The binder covers a largely helical face of its target, an anti-sigma factor antagonist from Actinosynnema. A helix rich in glycine and alanine runs through the middle of this surface, with hydrophobic patches on either side and charged residues at the rim.

Target sequence: MGLKVSKHRVDHGEGSFLVAGISGVVDLFTSPKLWTELVVEEIDEGAFLVVLDLERVESLDHHGLGVLAGALARVRANGGALALAGVGETVLDALELARFDEIIPIADTVEEAIAMASGEEPAP

Starting binder sequence: SKELKKLIEEYIEKVFKVVLKYIKPGQEELSEEEKKKIMEELEKLRKEFVKKVKELAEKKGLDERVIEVLEKEKTQDYMKIAAELFAVLEILDQ

The two are predicted to dock like this:
């Protein structure tokens, strides 16, 4: 299996964030695992404050964008937030081509992503 | 476009459901026959989704940016149109 998902929680203010670290390639054949482990196992079970750490993601295609779309829709419908951290050039290009950079906050670090998803101003 | 968002979210879920039907825990490779069956099922879902979106556009009138995505999309990438439509709708909701 070429995709790995790690999960842990980080407290911030009154909220608790799910931080999901993803490594490998996100495509047609790996995205169902990501969908299961992120959306079904966490978001559908109440994790509505989410940061995805993409530092170790080698590439992401439209099937990965589908996971992001489904996750974003679900967290926003429940009053939550989703942000991305550690996006490399290849993944950023994929996000920008589909304009996902315009709808999901992207930060350099997990800590910055949590702050953005909490509605805080970015550090100078 | 609450109705359109619902169609998109349903389509996305159906695509993953089709793929999950053929990918089991621990499975690293799909046979060529399994890949062909997946592609056939996804193509049916894509055609049904595009038809429903076009019918909604005729009935309710959709933003020109939504229609533009529908008209340029001829891909075999079964998630591309849904992801692009989703992004347009979220941008319009800003």
């Amino acid at each position: 299996m070429g995709l790995k998902v790690s999960k842990h929680r980080v407290d911030h203010g009154e909220g608790s964030f799910l931080v999901a670290g993803i490594s490998g390639v996100v495509d047609l054949f790996t995205s169902p695992k990501l969908w299961t482990e992120l959306v079904v196992e966490e978001i559908d079970e109440g994790a509505f404050l989410v940061v995805l750490d993409l530092e170790r993601v080698e590439s992401l295609d439209h099937h990965g964008l589908g996971v992001l779309a489904g996750a974003l829709a679900r967290v926003r419908a429940n009053g939550g937030a989703l942000a991305l951290a550690g996006v490399g050039e290849t993944v950023l290009d994929a996000l920008e081509l589909a304009r996902f950079d315009e709808i999901i906050p992207i930060a350099d670090t997990v800590e910055e992503a949590i702050a953005m998803a909490s509605g805080e101003e970015p550090a100078p | 476009s609450k109705e359109l968002k619902k169609l998109i979210e349903e389509y996305i879920e159906k695509v993953f459901k089709v793929v999950l039907k053929y990918i089991k825990p621990g499975q690293e490779e799909l046979s060529e026959e399994e890949k062909k069956k997946i592609m056939e099922e996804l193509e049916k879902l894509r055609k049904e989704f595009v038809k429903k979106v076009k019918e909604l556009a005729e009935k309710k009138g959709l933003d020109e940016r939504v229609i533009e995505v529908l008209e340029k999309e001829k891909t075999q990438d079964y998630m591309k149109i849904a992801a692009e439509l989703f992004a347009v709708l979220e941008i319009l909701d800003q």

The binder's first helix and the loop after it lie over target Phe29, Pro32 and Trp35, while its fourth helix runs from target His62 to Phe100 and Ile103. All structures and outcomes here are computed predictions, plausible but not verified by measurement. Each mutant is built on the best design so far and compared with it, and every replacement is in the binder.

## Mutant 1: position 83

Valine goes in place of Ala83, a fourth-helix residue that touches target Leu65 and Phe100. The predicted consequence for complex formation is a gain. Valine keeps both contacts and, in this model, reaches target His62, so its extra bulk probably fills hydrophobic space that alanine leaves empty. It is carried forward.

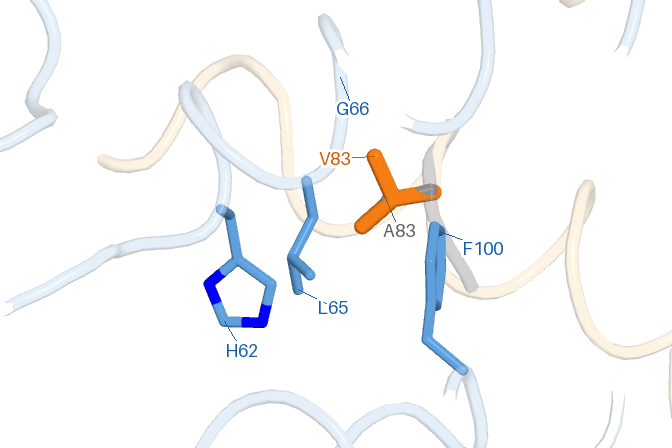
Valine (orange) in place of Ala83 (gray), with target His62, Leu65, Gly66 and Phe100 in blue. These views use one predicted model apiece and draw its polar contacts as dashes; only those that persist from model to model count as bonds in the text.

## Mutant 2: positions 9, 13 and 79

This mutant has glutamine in place of Glu9, isoleucine in place of Glu13 and phenylalanine in place of Met79. In the first helix, Glu9 touches target Ala73, and Glu13 meets Trp35 and forms a salt bridge with Arg74. In the fourth, Met79 contacts target His62, His63 and Gly66.

The combination is predicted to reduce affinity and is dropped. Phenylalanine keeps methionine's partners, but glutamine only grazes Ala73 and isoleucine gives up the salt bridge, a plausible but unisolated cause.

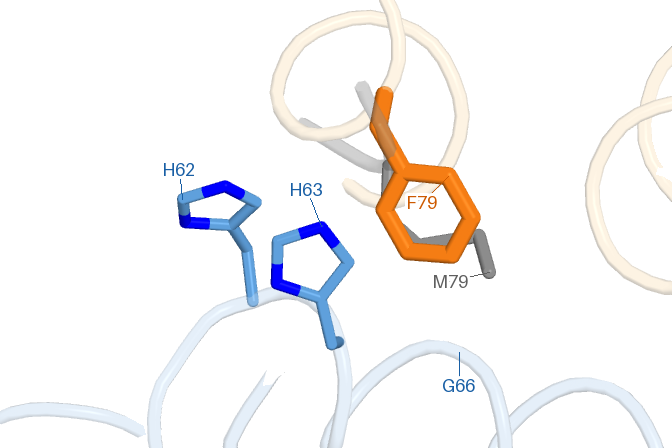
Phenylalanine in place of Met79, beside target His62, His63 and Gly66.

## Mutant 3: positions 19 and 81

Tyrosine goes in place of Val19, which touches target Pro32 from the first helix, and threonine in place of Ile81, a fourth-helix residue off the interface. With both present, modelled binding appears enhanced, and both are kept.

Tyrosine retains Pro32, reaches target Leu28 and hydrogen-bonds to His63, while binder Ile23 also comes against Leu28. Since threonine makes no lasting contact, the tyrosine's reach and hydroxyl are the likelier explanation, though neither replacement is tested alone.

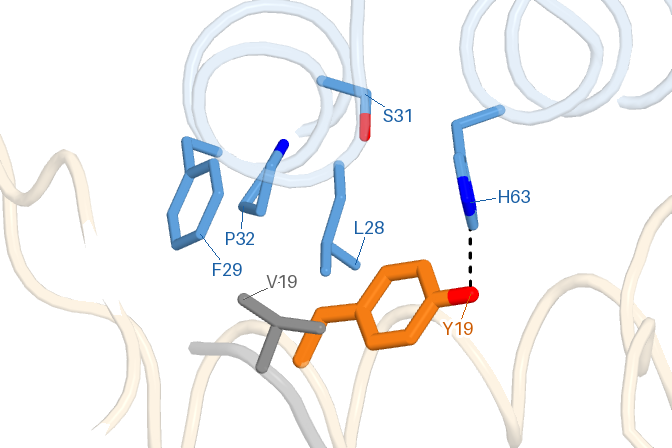
Tyrosine in place of Val19, with target Leu28, Phe29, Ser31, Pro32 and His63.

## Mutant 4: positions 16 and 83

Serine in place of Phe16 accompanies threonine in place of Val83. From the first helix, Phe16 lies against target Ser31, Trp35, Gly66 and Val67, while Val83 meets Leu65 and Phe100. The computed result for complex formation is a large loss, and the pair is discarded.

Threonine keeps valine's partners, but serine holds none of the ring's, and binder Ile12 and Glu13 lose target Trp35. An emptied hydrophobic site probably accounts for much of this, although burying threonine's hydroxyl may contribute.

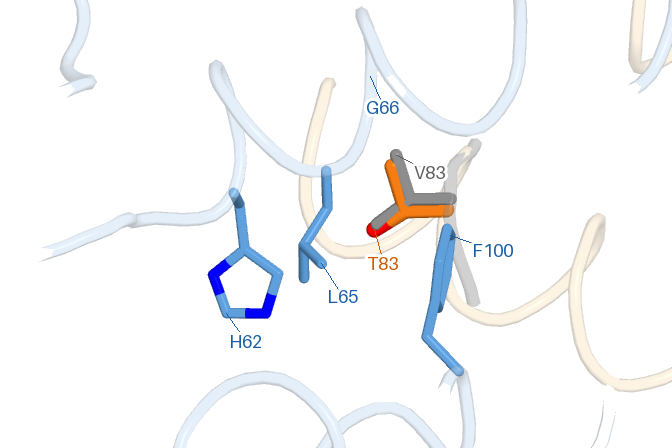
Threonine in place of Val83, near target His62, Leu65, Gly66 and Phe100.

## Mutant 5: position 67

Leucine goes in place of Ile67, a third-helix residue with no stable target contact. This is predicted to preserve affinity. Leucine is chemically similar and also stays off the target, which probably explains the result. Ile67 remains.

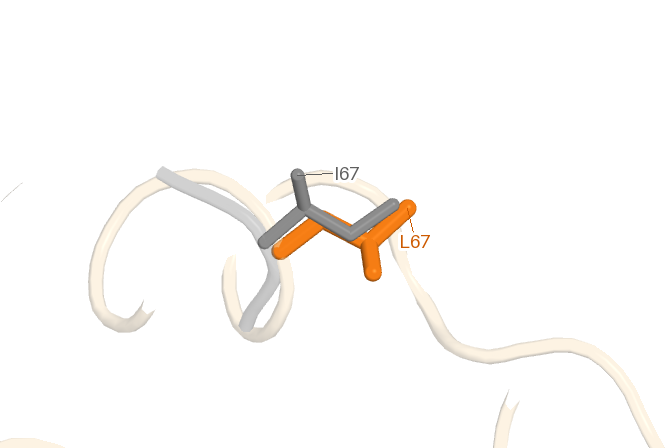
Leucine in place of Ile67, with no target residue near enough to draw.

## Mutant 6: positions 2, 9 and 73

The replacements are glutamate in place of Lys2 and isoleucine in place of Glu9, both in the first helix, and glycine in place of Glu73, in a loop. Only Glu9 touches the target, at Ala73. In their presence, predicted binding appears stronger, and all three are carried forward.

Isoleucine spans target Ala69 and Ala73, while the other two remain off the interface. A nonpolar side chain plausibly suits these alanines better than a carboxylate does, but its share of the gain is not isolated.

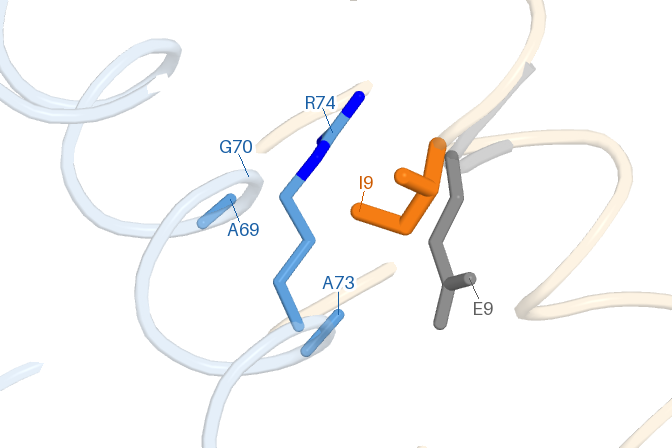
Isoleucine in place of Glu9, over target Ala69, Gly70, Ala73 and Arg74.

## Mutant 7: positions 16 and 83

Tryptophan goes in place of Phe16, which contacts target Ser31, Trp35, Gly66 and Val67, and tyrosine in place of Val83, which contacts Leu65 and Phe100. For complex formation, the prediction is a large loss, so neither is kept.

Tryptophan adds target Pro32 and His63 but loses Gly66, and tyrosine adds His62 and Ala98. Meanwhile, binder Ile9 loses target Ala69 and binder Tyr19 loses Pro32, suggesting that the larger rings disturb the surrounding fit.

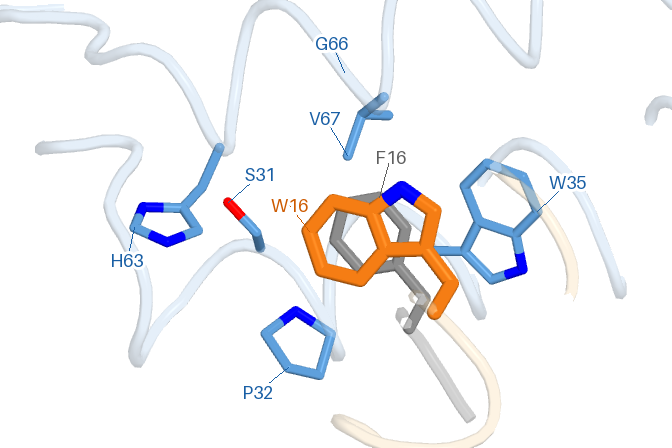
Tryptophan in place of Phe16, among target Ser31, Pro32, Trp35, His63, Gly66 and Val67.

## Mutant 8: positions 88 and 94

Glutamate stands in place of Val88, which grazes target Arg99 from the fourth helix, and phenylalanine in place of the terminal Gln94, which hydrogen-bonds to the backbone of target Glu102. Affinity is expected to stay about the same. Neither new residue holds a contact, which suggests that these edge interactions contribute little. Neither is adopted.

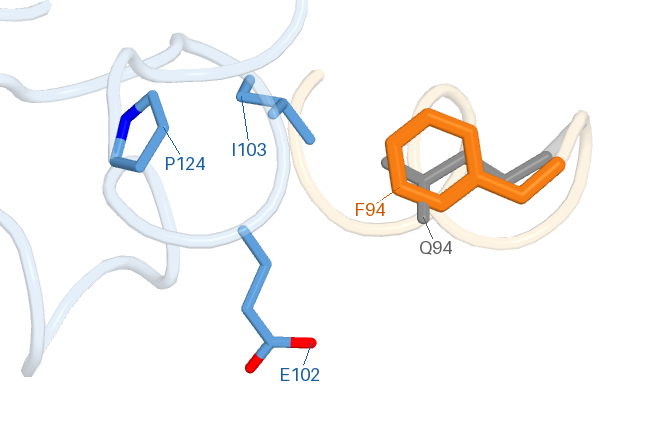
Phenylalanine in place of Gln94, with target Glu102, Ile103 and Pro124.

## Mutant 9: positions 9 and 16

Phenylalanine goes in place of Ile9, which covers target Ala69 and Ala73, and tyrosine in place of Phe16, which meets Ser31, Trp35, Gly66 and Val67. With these present, modelled binding appears greatly diminished, and both are dropped.

Phe9 loses Ala69. Tyr16 keeps the old contacts and hydrogen-bonds to the backbone of target His63 and Val67. Those bonds may not repay the cost of burying a hydroxyl, or the ring at position 9 may fit poorly; the contacts do not settle it.

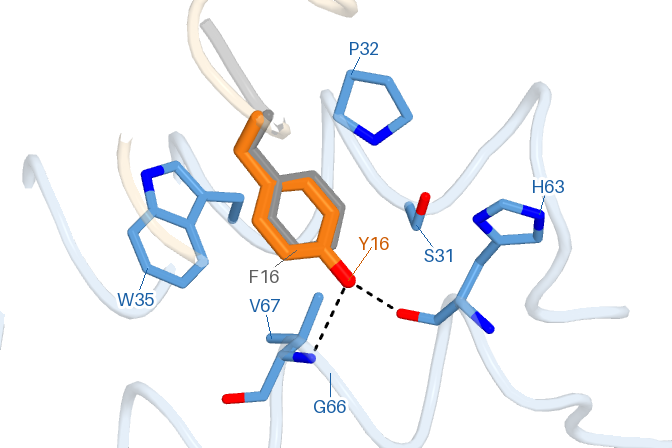
Tyrosine in place of Phe16, among target Ser31, Pro32, Trp35, His63, Gly66 and Val67.

## Mutant 10: positions 12 and 23

Glutamine goes in place of Ile12, which touches target Gly66 from the first helix, and phenylalanine in place of Ile23, a loop residue against target Leu28 and Phe29. The computed effect on complex formation is a large loss, and the pair is set aside.

Glutamine only skims target Gly66, Ala69 and Gly70. Phenylalanine adds Pro32, but binder Gln27 loses Phe29. Either poorer nonpolar packing or a crowded loop could be responsible.

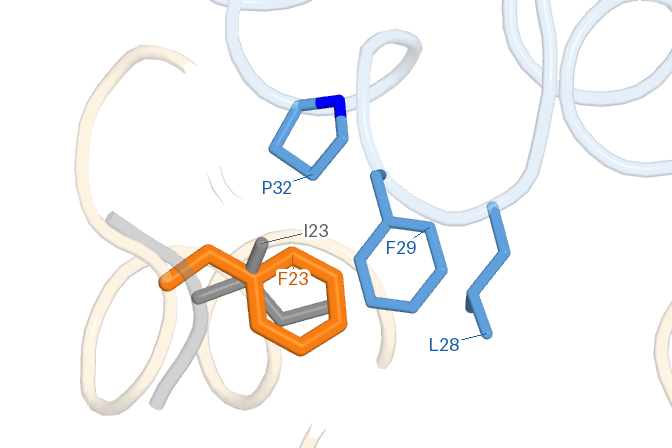
Phenylalanine in place of Ile23, beside target Leu28, Phe29 and Pro32.

## Mutant 11: position 90

Aspartate goes in place of Glu90, a fourth-helix residue that forms a salt bridge with target Arg76 and touches Ile103. This is predicted to leave affinity much as it is. The shorter acid keeps both interactions, probably the reason it is tolerated, although binder Phe86 loses target Leu72 and Ala73. Glu90 stays.

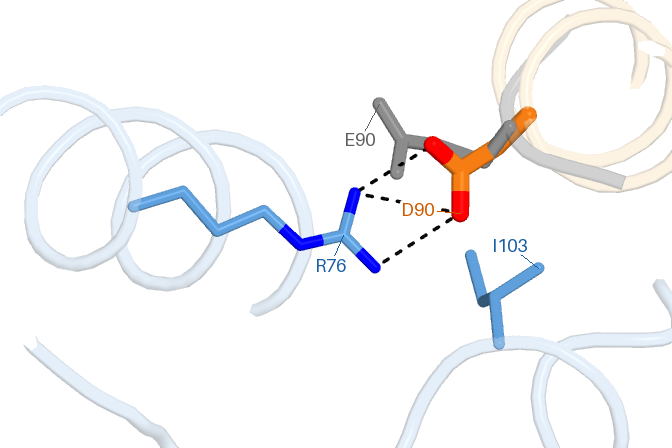
Aspartate in place of Glu90, with target Arg76 and Ile103.

## Mutant 12: position 83

Isoleucine goes in place of Val83, against target Leu65 and Phe100. In its presence, computed binding appears unaffected. The partners are unchanged, suggesting that the site accepts another carbon but is already adequately filled. Valine is retained.

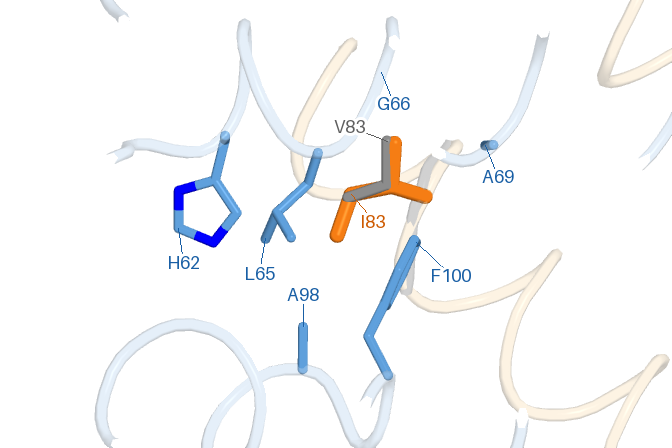
Isoleucine in place of Val83, with target His62, Leu65, Gly66, Ala69, Ala98 and Phe100.

## Mutant 13: positions 12 and 13

Methionine in place of Ile12 comes with arginine in place of Glu13. Ile12 touches target Gly66, while Glu13 meets Trp35 and pairs with Arg74. The predicted consequence for the complex is a large loss, and neither is kept.

Methionine shifts to target Ala69, which binder Ile9 loses. Arginine still touches Trp35 but sets a positive charge beside Arg74. Repulsion where there was a salt bridge is a likely contributor, consistent with mutant 2, though position 13 never changes alone.

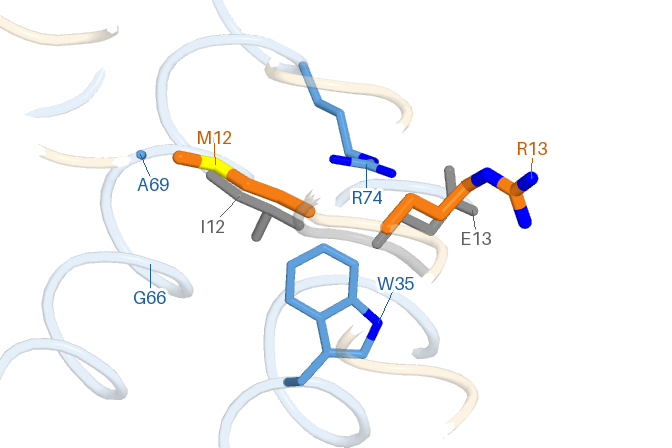
Arginine in place of Glu13 and methionine in place of Ile12, with target Trp35, Gly66, Ala69 and Arg74.

## Mutant 14: positions 29 and 87

Valine goes in place of Glu29, a loop residue that brushes target Phe29, and tryptophan in place of Ala87, which meets target Phe100 from the fourth helix. The pair is predicted to lower affinity and is discarded.

Valine's contact remains marginal. Tryptophan leaves Phe100, touches target Ile103 and hydrogen-bonds to Glu102 and the backbone of Arg99. Binder Ile91 loses Arg99 and Glu102, so the large ring seems to gain contacts at its neighbor's expense.

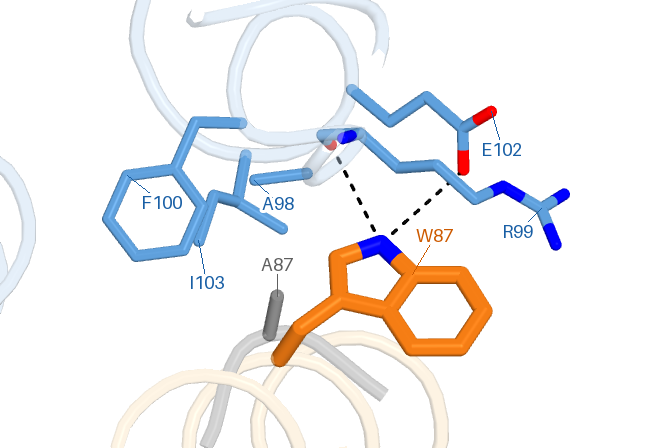
Tryptophan in place of Ala87, with target Ala98, Arg99, Phe100, Glu102 and Ile103.

## Mutant 15: position 84

Glycine goes in place of Glu84, a fourth-helix residue in glancing contact with target Ala98. With it, modelled binding appears unchanged. Glycine makes no lasting contact, so the glutamate probably adds little to the interface. The replacement is not adopted.

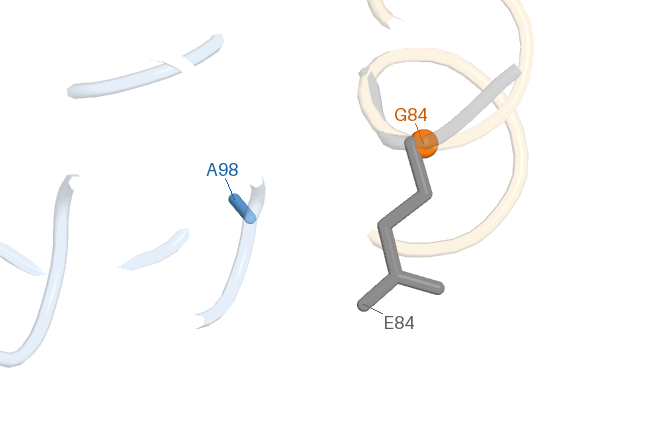
Glycine in place of Glu84, near target Ala98.

## Mutant 16: positions 27, 79 and 86

This mutant has phenylalanine in place of Gln27, asparagine in place of Met79 and methionine in place of Phe86. Gln27 touches target Phe29 from a loop. In the fourth helix, Met79 meets target His62 and His63, and Phe86 covers Ala69, Leu72, Ala73 and Ile103.

The computed outcome for complex formation is a large loss, and all three are dropped. Phe27 keeps its partner, but asparagine has only a hydrogen bond to the His62 backbone, and Met86 loses Leu72 and Ile103. Thinner hydrophobic cover from the fourth helix is the likely reason.

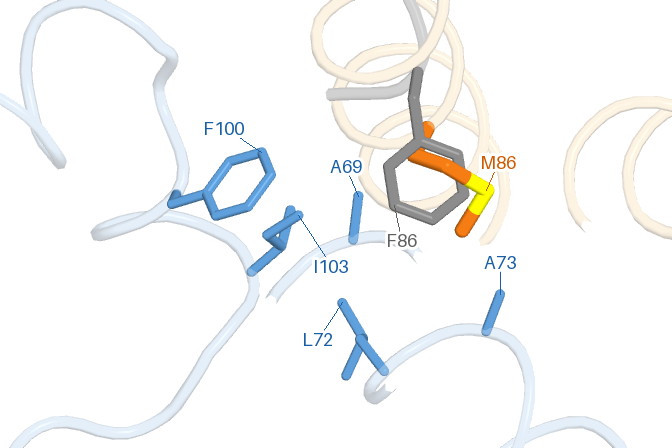
Methionine in place of Phe86, with target Ala69, Leu72, Ala73, Phe100 and Ile103.

## Mutant 17: positions 20, 79 and 83

Glutamate goes in place of Leu20, serine in place of Met79 and asparagine in place of Val83. Leu20 touches target Pro32 from the first helix, Met79 meets His62 and His63, and Val83 meets Leu65 and Phe100.

The set is predicted to reduce affinity sharply and is rejected. The model cannot place this binder reliably, so its contacts are unknown. Making three hydrophobic interface residues polar plausibly loosens both helices from the target.

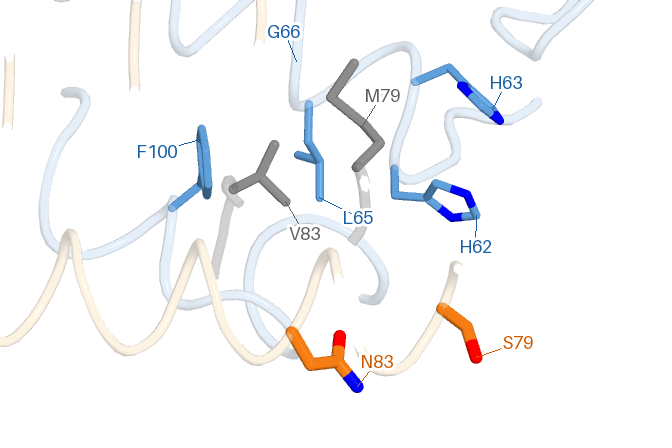
Asparagine in place of Val83 and serine in place of Met79, laid onto the earlier design's pose beside target His62, His63, Leu65, Gly66 and Phe100.

## The resulting design and the target's preferences

The best design overall is mutant 6, predicted to bind far better than the start, with a confidently modelled interface. Its accumulated replacements give it Glu2, Ile9, Tyr19, Gly73, Thr81 and Val83.

Final binder sequence: SEELKKLIIEYIEKVFKVYLKYIKPGQEELSEEEKKKIMEELEKLRKEFVKKVKELAEKKGLDERVIEVLEKGKTQDYMKTAVELFAVLEILDQ

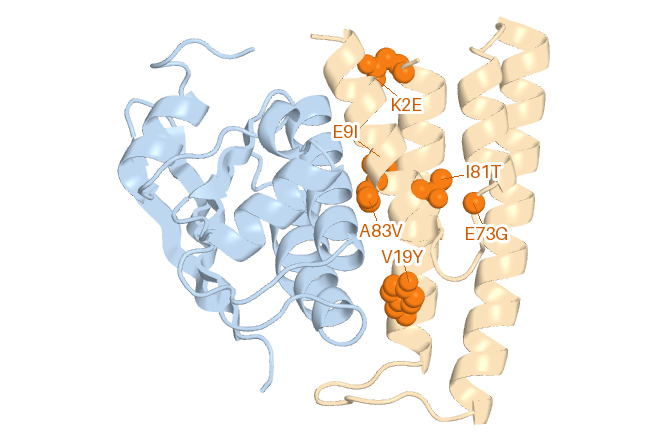
The whole final complex, with the target pale blue, the binder pale orange and side chains that differ from the start as orange spheres.

The predictions favor two closely fitted hydrophobic helix faces with acids at the rim, though most preferences are inferred from combined replacements. On the binder's first helix, they favor phenylalanine at 16 between target Trp35 and Gly66, isoleucines at 9 and 12 over the central helix, tyrosine at 19 reaching His63, and glutamate at 13 opposite Arg74. Binder Leu20 and Ile23 extend the nonpolar cover to target Pro32, Leu28 and Phe29.

On the fourth helix, they favor valine or isoleucine at 83 against target Leu65 and Phe100, methionine at 79 by the histidines, phenylalanine at 86 reaching Leu72 and Ile103, a small residue at 87 that leaves room for binder Ile91, and either acid at 90 opposite target Arg76. Binder positions 67, 84, 88 and 94 tolerate the replacements tried. The predictions disfavor polar side chains at the hydrophobic contacts, a positive charge facing target Arg74, and larger rings at binder positions 16, 83 or 87, even when those rings add contacts or hydrogen bonds.